# A nanobody against the helix and strand of a DUF503 protein

Where a helix lies beside a β-strand, a binder faces mixed chemistry. It has to cover nonpolar side chains while accommodating the charged groups and backbone around them, which are costly to strip of water. The target here, a DUF503 domain-containing protein from a Gammaproteobacteria bacterium, presents such a site to a nanobody (VHH).

Target sequence: MHAESLQIDFHLPGCRSLKEKRRRLARLRDKFGRVTNMAVCESGQNDLYDRAQWTFLAIASSEKIVQKTIQEVCEWSAHTLDATIVRVHREHIA

Starting nanobody: QVQLVESGGGLVQAEGSLRLSCLVSGDVSSLDLMGWYRQAPGKQREFVARIILETSEKYADSVRGRFTISKDNSKKTLYLQMGSLQPEDTAVYYCRLADRGDYWGQGTQVTVSS

Structure prediction before any mutation:
Amino acid sequence: MHAESLQIDFHLPGCRSLKEKRRRLARLRDKFGRVTNMAVCESGQNDLYDRAQWTFLAIASSEKIVQKTIQEVCEWSAHTLDATIVRVHREHIA
Amino acid sequence: QVQLVESGGGLVQAEGSLRLSCLVSGDVSSLDLMGWYRQAPGKQREFVARIILETSEKYADSVRGRFTISKDNSKKTLYLQMGSLQPEDTAVYYCRLADRGDYWGQGTQVTVSS
């Protein structure tokens, strides 16, 4: 069993409300919240309108599958969201 | 401590090429978000390129198609392949690592003559 976490910090230029922040980031939860081998949560910076931190946990029987899953989250987020990735931290769990 | 050391800068004629390297040393937890910035005389430092993990690349519009960012995790080295260089690319180029802290190199000078 292999597991890794990915923590992403976002900057949301021009975002001035929690409602707008939630709207810009809704696609993230929609895309990855239904992936059966992944857990997803907002993990910090919740009280700032233009910042967000999200944590993803991937688990699989293969390290290659875990790493591919983590890379997909990062790639999709970097190209799709109306937000800028400003920090990434990947950690080996198992 | 974490250190970033850039190399590969120099004087090159317009339309020429250079490859910059940035060696990361010290106790780092990850190389997952790295990039290049540059500062021309009399201007503010500007974004050039960044790479997230091994696959997600982004470029400033002014360098897209001419520059390629890449990374070799086994050598702890970030690269910037610069092609079709123009005098406007003249600047000090800085390497950046965003890990648990924000780390910068001291820079390497790139001068493009016409």
């Amino acid at each position: 069993m292999h597991a890794e976490s990915l923590q992403i910090d976002f900057h949301l230029p021009g975002c001035r409300s929690l409602k707008e922040k939630r709207r810009r980031l809704a696609r993230l939860r929609d895309k990855f919240g239904r992936v059966t081998n992944m857990a997803v949560c907002e993990s910090g910076q919740n009280d700032l309108y233009d910042r967000a931190q999200w944590t993803f946990l991937a688990i699989a029987s293969s390290e290659k599958i875990v790493q591919k899953t983590i890379q997909e989250v990062c790639e999709w987020s970097a190209h799709t969201l109306d937000a800028t990735i400003v920090r990434v931290h990947r950690e080996h769990i198992a | 401590q974490v250190q970033l050391v850039e190399s590969g800068g120099g004087l090159v004629q317009a339309e020429g090429s250079l490859r910059l390297s940035c060696l990361v040393s010290g106790d780092v937890s990850s190389l997952d978000l790295m990039g290049w910035y540059r500062q021309a005389p009399g201007k503010q430092r500007e974004f050039v390129a960044r790479i997230i993990l091994e696959t997600s690349e982004k470029y400033a519009d002014s360098v897209r198609g001419r520059f390629t960012i890449s990374k070799d995790n086994s050598k702890k080295t970030l690269y910037l392949q610069m092609g079709s260089l123009q005098p406007e690319d003249t600047a000090v180029y800085y390497c950046r690592l965003a890990d648990r802290g924000d780390y910068w190199g001291q820079g390497t000078q790139v001068t493009v003559s016409s």

Numbering is sequential along each chain and follows no antibody scheme. On the target, the helical side of the site spans Ile70 to His79, and the strand runs from Thr84 to Glu91. All structures and binding effects described here are computed, not measured.

## The strand and its junction with the helix

The first mutant carries D99A in the binder's CDR3. The starting design has no reliable pose, so Asp99 has no assignable partners. The predicted interaction gains greatly in strength, and this mutant becomes the running best. The backbone of Ala99 hydrogen-bonds to target Arg87. That bond needs no particular side chain, so it does not explain the gain.

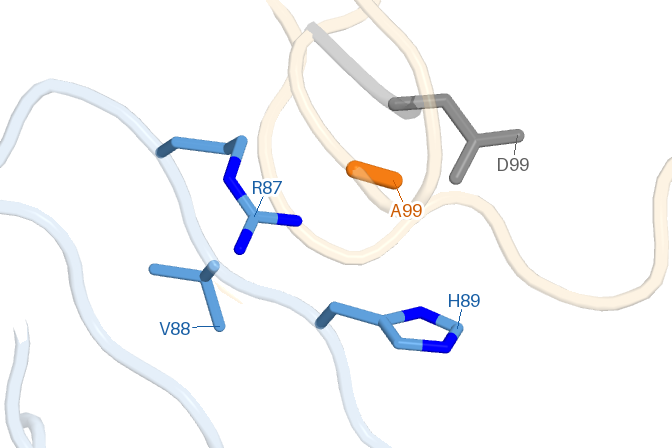
D99A beside target Arg87, Val88 and His89, with the old side chain gray, the new one orange and target residues blue. Each close-up shows one of several predicted models, with close polar atoms joined by dashes; the discussion ignores those that don't recur across predictions.

In CDR2, I52S replaces an isoleucine that rests against target Cys74, Ile85 and Val88. The model expects binding to fall sharply. No dependable pose emerges, probably because a small, polar serine cannot cover the nonpolar patch between helix and strand.

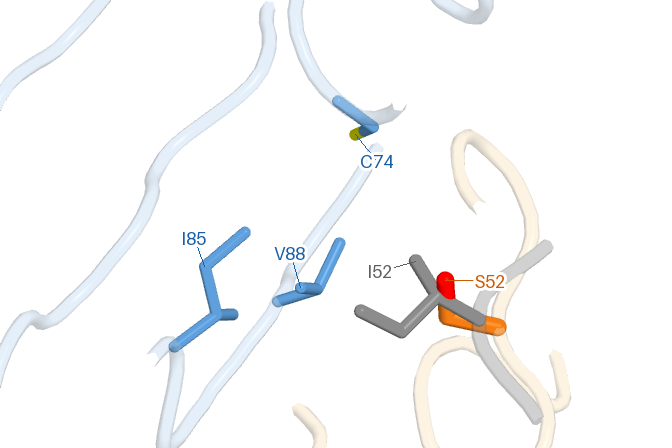
I52S laid onto the earlier design's pose, with target Cys74, Ile85 and Val88.

In CDR1, D32N neutralizes an aspartate that touches target Val88, His89 and Arg90, forming a salt bridge with that arginine and a hydrogen bond to its backbone. With this substitution, the binder's hold is predicted to loosen greatly. The model cannot place the mutant reliably, which suggests that the charge matters in this background.

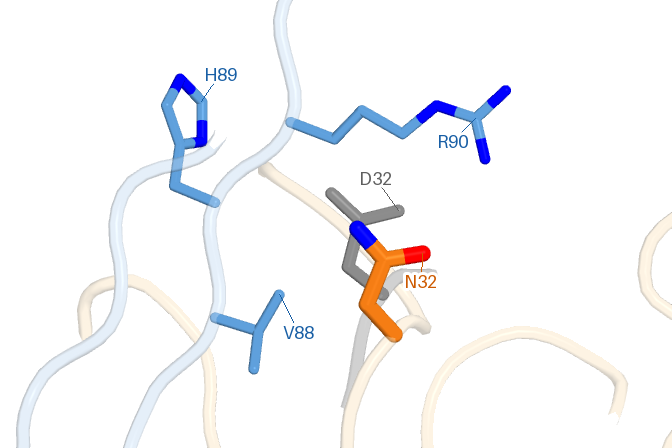
D32N beside target Val88, His89 and Arg90.

I52F puts an aromatic ring where the binder's isoleucine meets target Cys74, Ile85 and Val88. The modelled interaction loses much strength against the running best. Phe52 keeps those partners and adds target Ala78, while binder Leu53 and Arg100 gain contacts with target Glu75 and Glu91, respectively. However, binder Asp32 loses target Val88, His89 and its bond to the Arg90 backbone. The ring may shift the binder at the expense of CDR1.

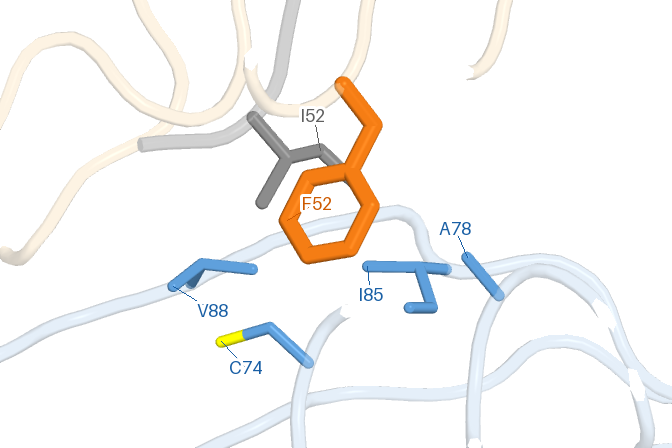
I52F among target Cys74, Ala78, Ile85 and Val88.

## The three loops across helix and strand

D32N/S56L/A99D alters all three binder loops. Beforehand, Asp32 engages target Val88, His89 and Arg90, Ser56 only grazes target Glu75, Ala78 and His79, and Ala99 bonds through its backbone to target Arg87. The model expects binding to rise sharply, and all three substitutions pass into the running best.

Leu56 lies against target Cys74, Glu75 and Ala78, and Asp99 keeps the backbone bond while adding a hydrogen bond to target His89. Asn32 touches target Val88 and Arg90 without a salt bridge. Binder Glu54 also loses its salt bridge to that arginine, and binder Ile52 leaves target Val88. Better helix coverage and the histidine bond plausibly outweigh these losses, though no substitution can be credited alone. Asn32 and Asp99 are each disfavored in an earlier comparison, so their value appears to depend on context.

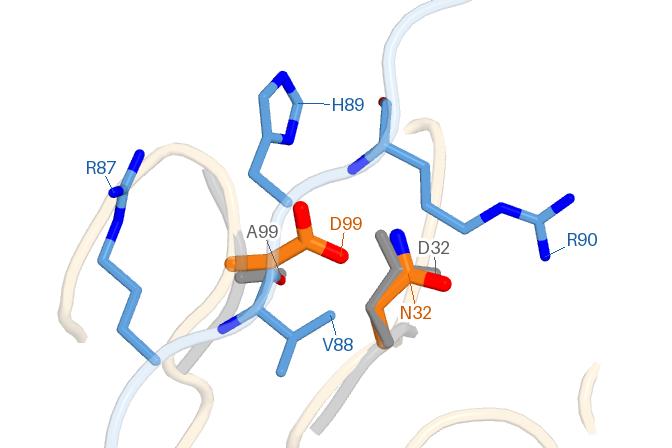
D32N and A99D along target Arg87, Val88, His89 and Arg90.

L56F enlarges the binder's new leucine, which covers target Cys74, Glu75 and Ala78. With phenylalanine there, the predicted hold loosens markedly. The ring meets target Ala78 and His79, and binder Asn32 and Leu53 both lose target Arg90. It seems too bulky for the leucine's place and settles farther along the helix.

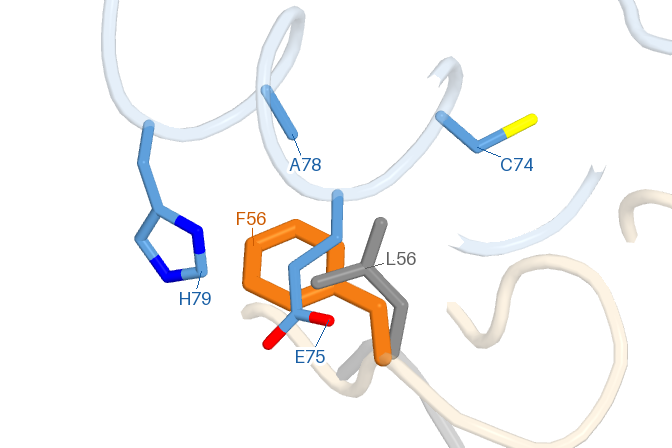
L56F beside target Cys74, Glu75, Ala78 and His79.

D99E lengthens the binder residue that hydrogen-bonds to target Arg87 and His89. The computed interaction is far weaker than that of the running best. Glu99 retains both bonds and also leans on the histidine, so the contacts do not explain the loss. Ordering a more flexible side chain is one possible cost.

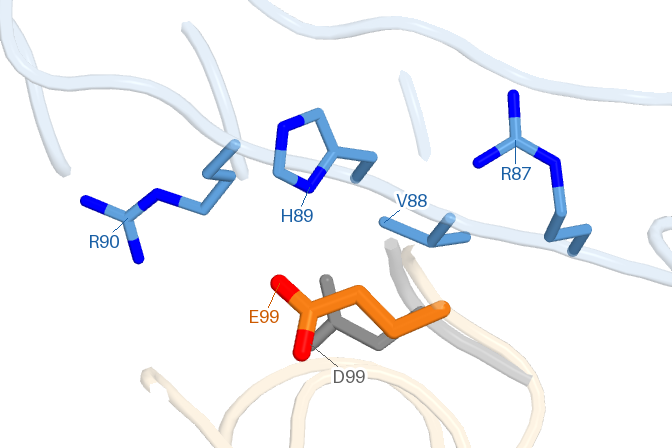
D99E near target Arg87, Val88, His89 and Arg90.

N32F replaces the binder asparagine lying against target Val88 and Arg90. Binding is expected to fall steeply. No convincing pose remains, perhaps because a large ring does not fit where a compact polar group approaches the strand.

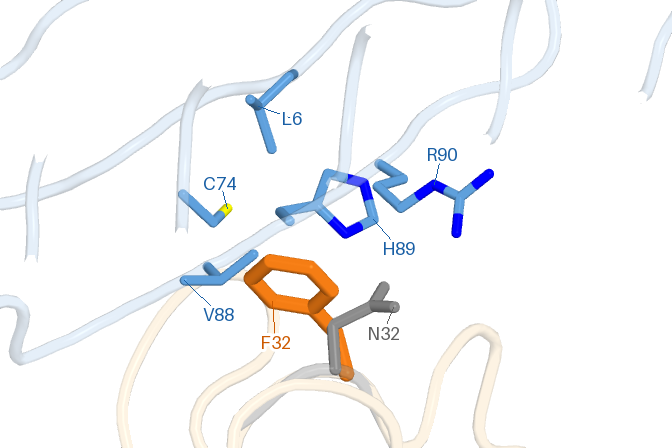
N32F laid onto the earlier design's pose, with target Leu6, Cys74, Val88, His89 and Arg90.

T55G removes a CDR2 side chain that only brushes target Gln71 and Glu75. Without it, the modelled hold loosens greatly. The binder has no settled placement, which such light contacts hardly explain. Glycine may make the loop too mobile to position the neighboring side chains.

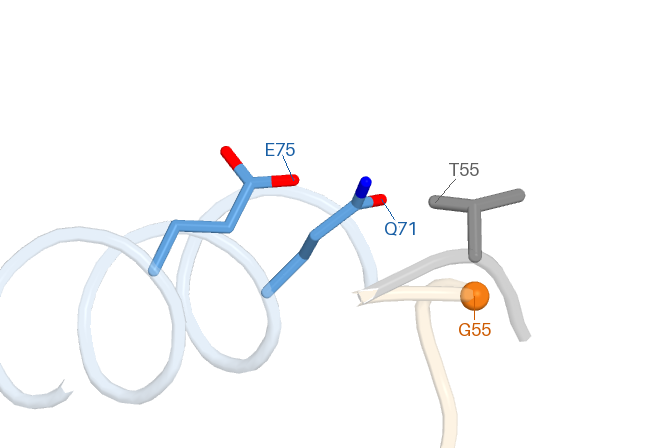
T55G laid onto the earlier design's pose, with target Gln71 and Glu75.

L33I/L56I/K58R combines conservative changes. Binder Leu33 spans target Ile85, Val86, Arg87 and Val88, Leu56 covers target Cys74, Glu75 and Ala78, and Lys58 just reaches target Ala78. The predicted interaction loses much of its strength, and no reliable pose is found. Branching closer to the backbone at position 33 could spoil the fit to the strand, but this mutant cannot separate the three effects.

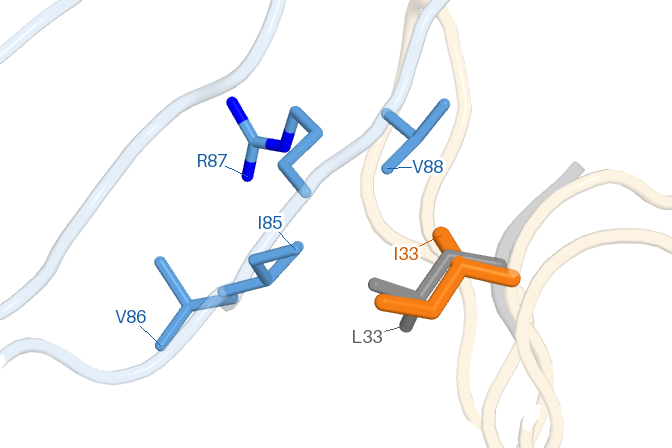
L33I beside target Ile85, Val86, Arg87 and Val88.

D99L puts a nonpolar side chain in place of the binder aspartate bonded to target Arg87 and His89. The model expects a large fall in binding and gives no clear pose. Leucine's side chain cannot hydrogen-bond to the histidine. Neither can that of alanine, which is favored in the starting background, so nonpolar bulk may be part of the problem.

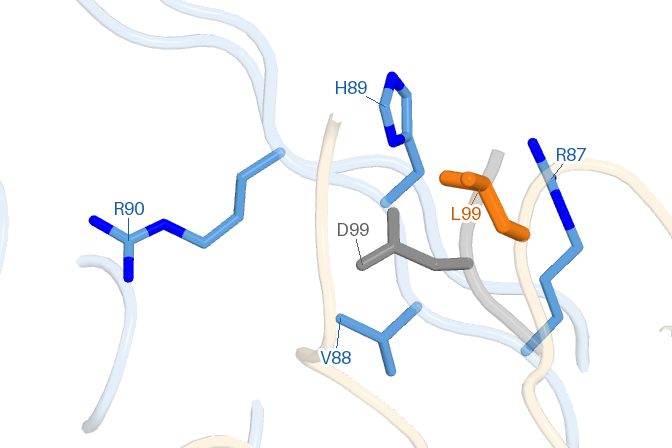
D99L laid onto the earlier design's pose, with target Arg87, Val88, His89 and Arg90.

R50F exchanges a CDR2 arginine that skims target Thr84, Ile85 and Val86. With the ring present, the hold is predicted to be far looser. Phe50 makes only glancing contact with target Ile85. Binder Ile52 regains target Val88, while binder Asn32 loses target Arg90. The substitution probably gives up a long polar group without burying much surface in return.

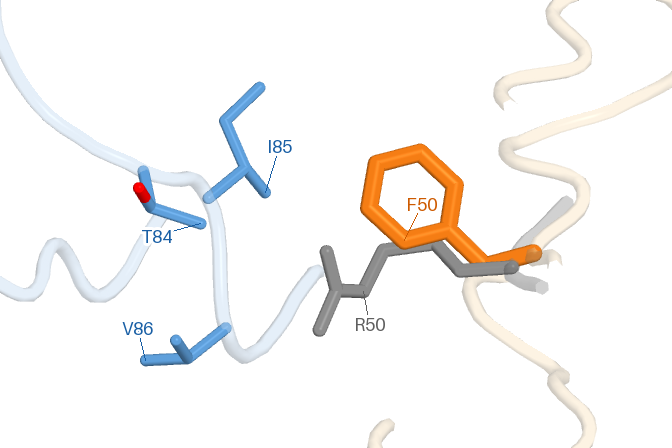
R50F beside target Thr84, Ile85 and Val86.

## CDR2 along the helix

T55I removes the hydroxyl and adds bulk at the binder threonine near target Gln71 and Glu75. The modelled interaction weakens greatly against the running best. Ile55 sits more closely against both, but binder Ile52 loses target Cys74, and binder Leu53 trades target Ile70 and Gln71 for Val88. The local gain appears to pull its neighbors off the helix.

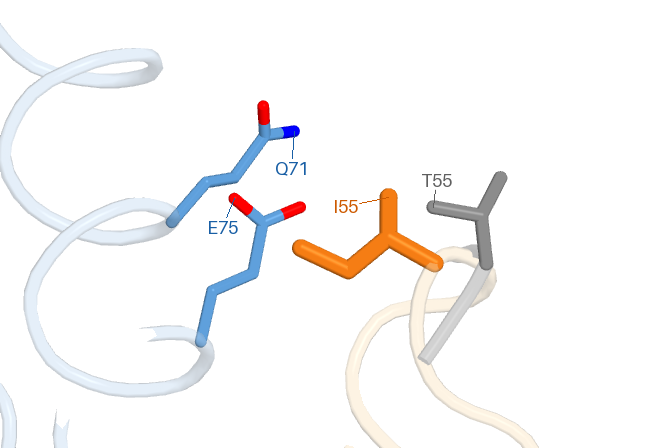
T55I beside target Gln71 and Glu75.

L56I, now alone, moves the branch point of the binder side chain covering target Cys74, Glu75 and Ala78. The model expects binding to rise, and this mutant becomes the running best. Ile56 keeps target Cys74 and Glu75, while binder Leu53 loses target Arg90. In this pose, binder Thr55 hydrogen-bonds to target Gln71, and binder Arg50 and Lys58 bond to the target backbone at Ile85 and Ala78, respectively. Isoleucine may seat the loop better for these bonds. The result also points to L33I, K58R or the combination as the cause of the earlier triple mutant's loss.

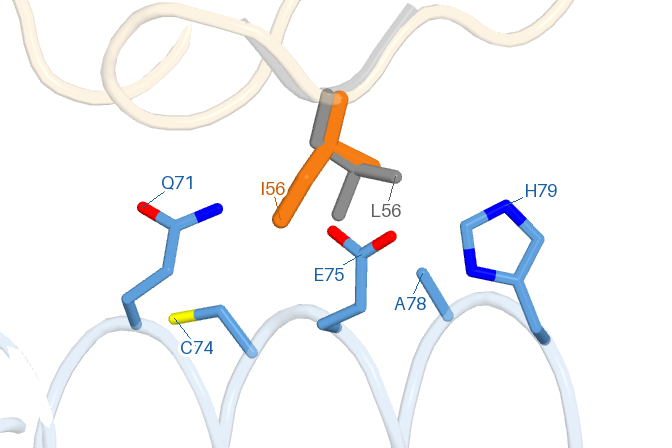
L56I beside target Gln71, Cys74, Glu75, Ala78 and His79.

T55Q places a longer polar side chain where the binder's threonine now bonds to target Gln71. With glutamine present, the computed hold loosens sharply. Gln55 merely grazes that partner and the hydrogen bond is gone, suggesting that its amide reaches too far for this spacing.

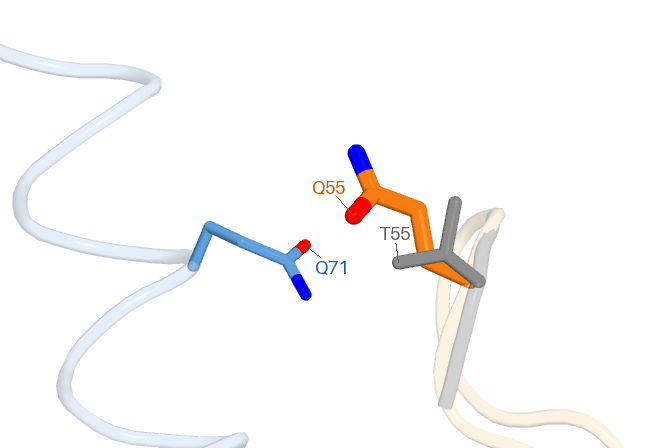
T55Q beside target Gln71.

## The strand backbone and the adjoining helix face

N32K/R50G/R96Y changes binder Asn32, which touches target Val88 and Arg90, Arg50, which bonds to the backbone of target Ile85, and Arg96, which lightly meets target Val86. The predicted interaction is far weaker than the running best, with no trustworthy pose. Lysine may repel target Arg90, and glycine cannot supply the arginine's side-chain bond, but the individual effects are unresolved.

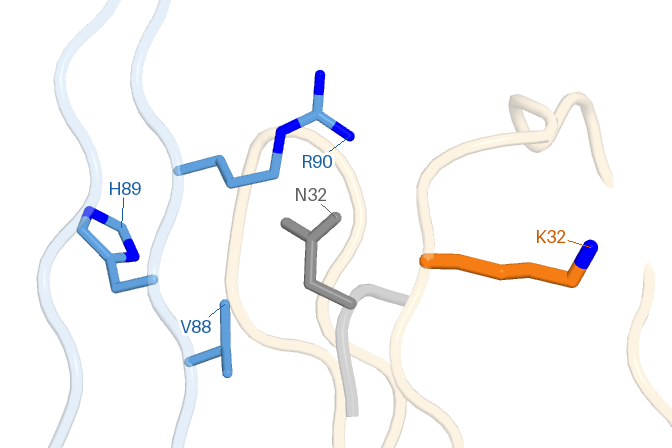
N32K beside target Val88, His89 and Arg90.

L33V/I52M/K58R alters binder Leu33, lying along target Ile85 to Val88, Ile52, against target Cys74 and Ile85, and Lys58, bonded to the backbone of target Ala78. Binding is expected to fall greatly, and the model finds no definite placement. Reshaping two central nonpolar residues could spoil the fit. K58R also occurs in L33I/L56I/K58R and may contribute, but it is not tested alone.

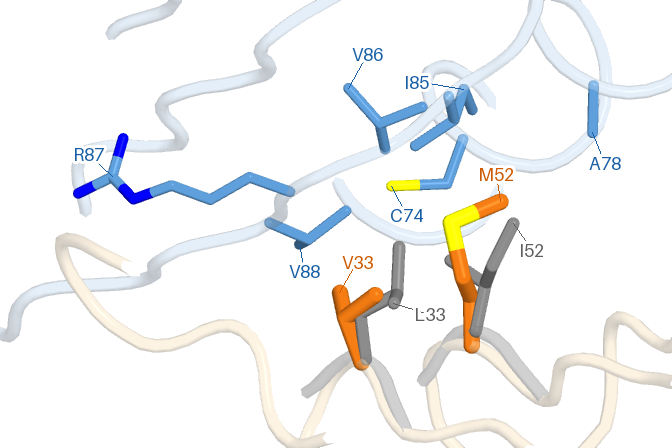
L33V and I52M laid onto the earlier design's pose, with target Cys74, Ala78 and Ile85 to Val88.

L53F enlarges the binder leucine resting on target Ile70, Gln71 and Cys74. With this substitution the predicted hold loosens, clearly but not drastically. Phe53 keeps those partners and extends to target Val88 and Arg90. The wider contact does not account for the decline, although the rigid ring might crowd the junction.

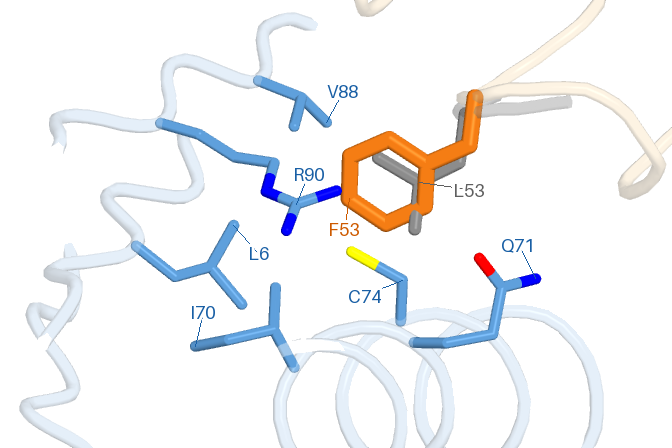
L53F among target Leu6, Ile70, Gln71, Cys74, Val88 and Arg90.

T55D introduces a charge at the binder threonine bonded to target Gln71. The modelled interaction loses much strength against the running best. Asp55 keeps the bond, and binder Ile56 replaces Leu53 against that glutamine. However, binder Asn32 loses target Arg90, and binder Arg50 loses its bond to target Ile85. Repulsion from nearby target Glu75 may shift the binder enough to disturb its contacts with the strand.

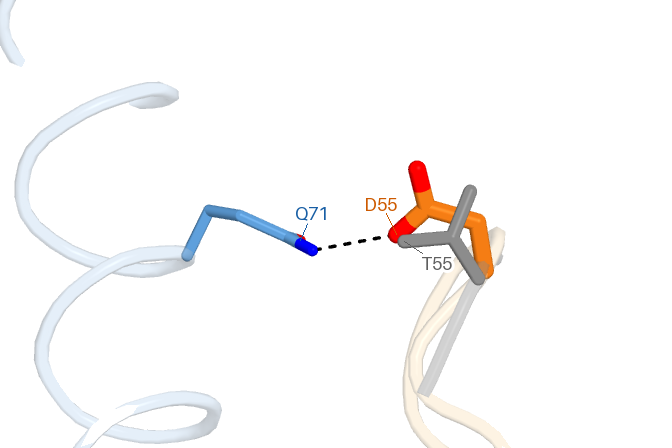
T55D beside target Gln71.

## The interface as a whole

The best design overall is the L56I mutant, which differs from the start by D32N/S56I, position 99 having returned to aspartate. Its interface is modelled with confidence, and its predicted binding is far stronger than that of the starting nanobody.

Final sequence: QVQLVESGGGLVQAEGSLRLSCLVSGDVSSLNLMGWYRQAPGKQREFVARIILETIEKYADSVRGRFTISKDNSKKTLYLQMGSLQPEDTAVYYCRLADRGDYWGQGTQVTVSS

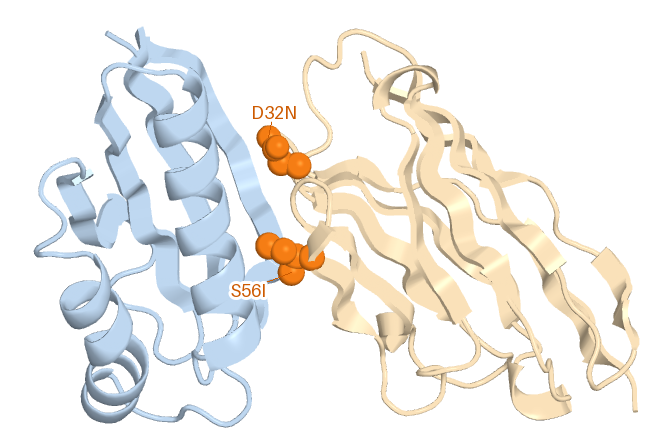
The final complex, with the target pale blue, the binder pale orange and the side chains that differ from the start as orange spheres.

The predictions favor a branched aliphatic core spanning helix and strand. Binder Leu33 covers target Ile85 to Val88, Ile52 bridges target Cys74 and Ile85, and Leu53 and Ile56 cover the helix around Cys74. At binder position 56, isoleucine is preferred to leucine, and leucine to phenylalanine.

Around that core, they favor polar groups of particular lengths: threonine at binder position 55 for target Gln71 and, in this background, aspartate at 99 for target His89 and a compact asparagine at 32 beside target Arg90. Binder Arg50 and Lys58 reach the target backbone. In CDR3, Ala98 pairs backbone to backbone with target Val88, and Arg100 forms a salt bridge with target Glu91, though neither binder position is varied.

The predictions disfavor phenylalanine at binder positions 32, 50, 52, 53 and 56, serine at 52, glutamate or leucine at 99, and every tested replacement of Thr55. Added contact at one residue often comes with losses elsewhere, so the favored side chains are those that let the binder sit on the helix and the strand together.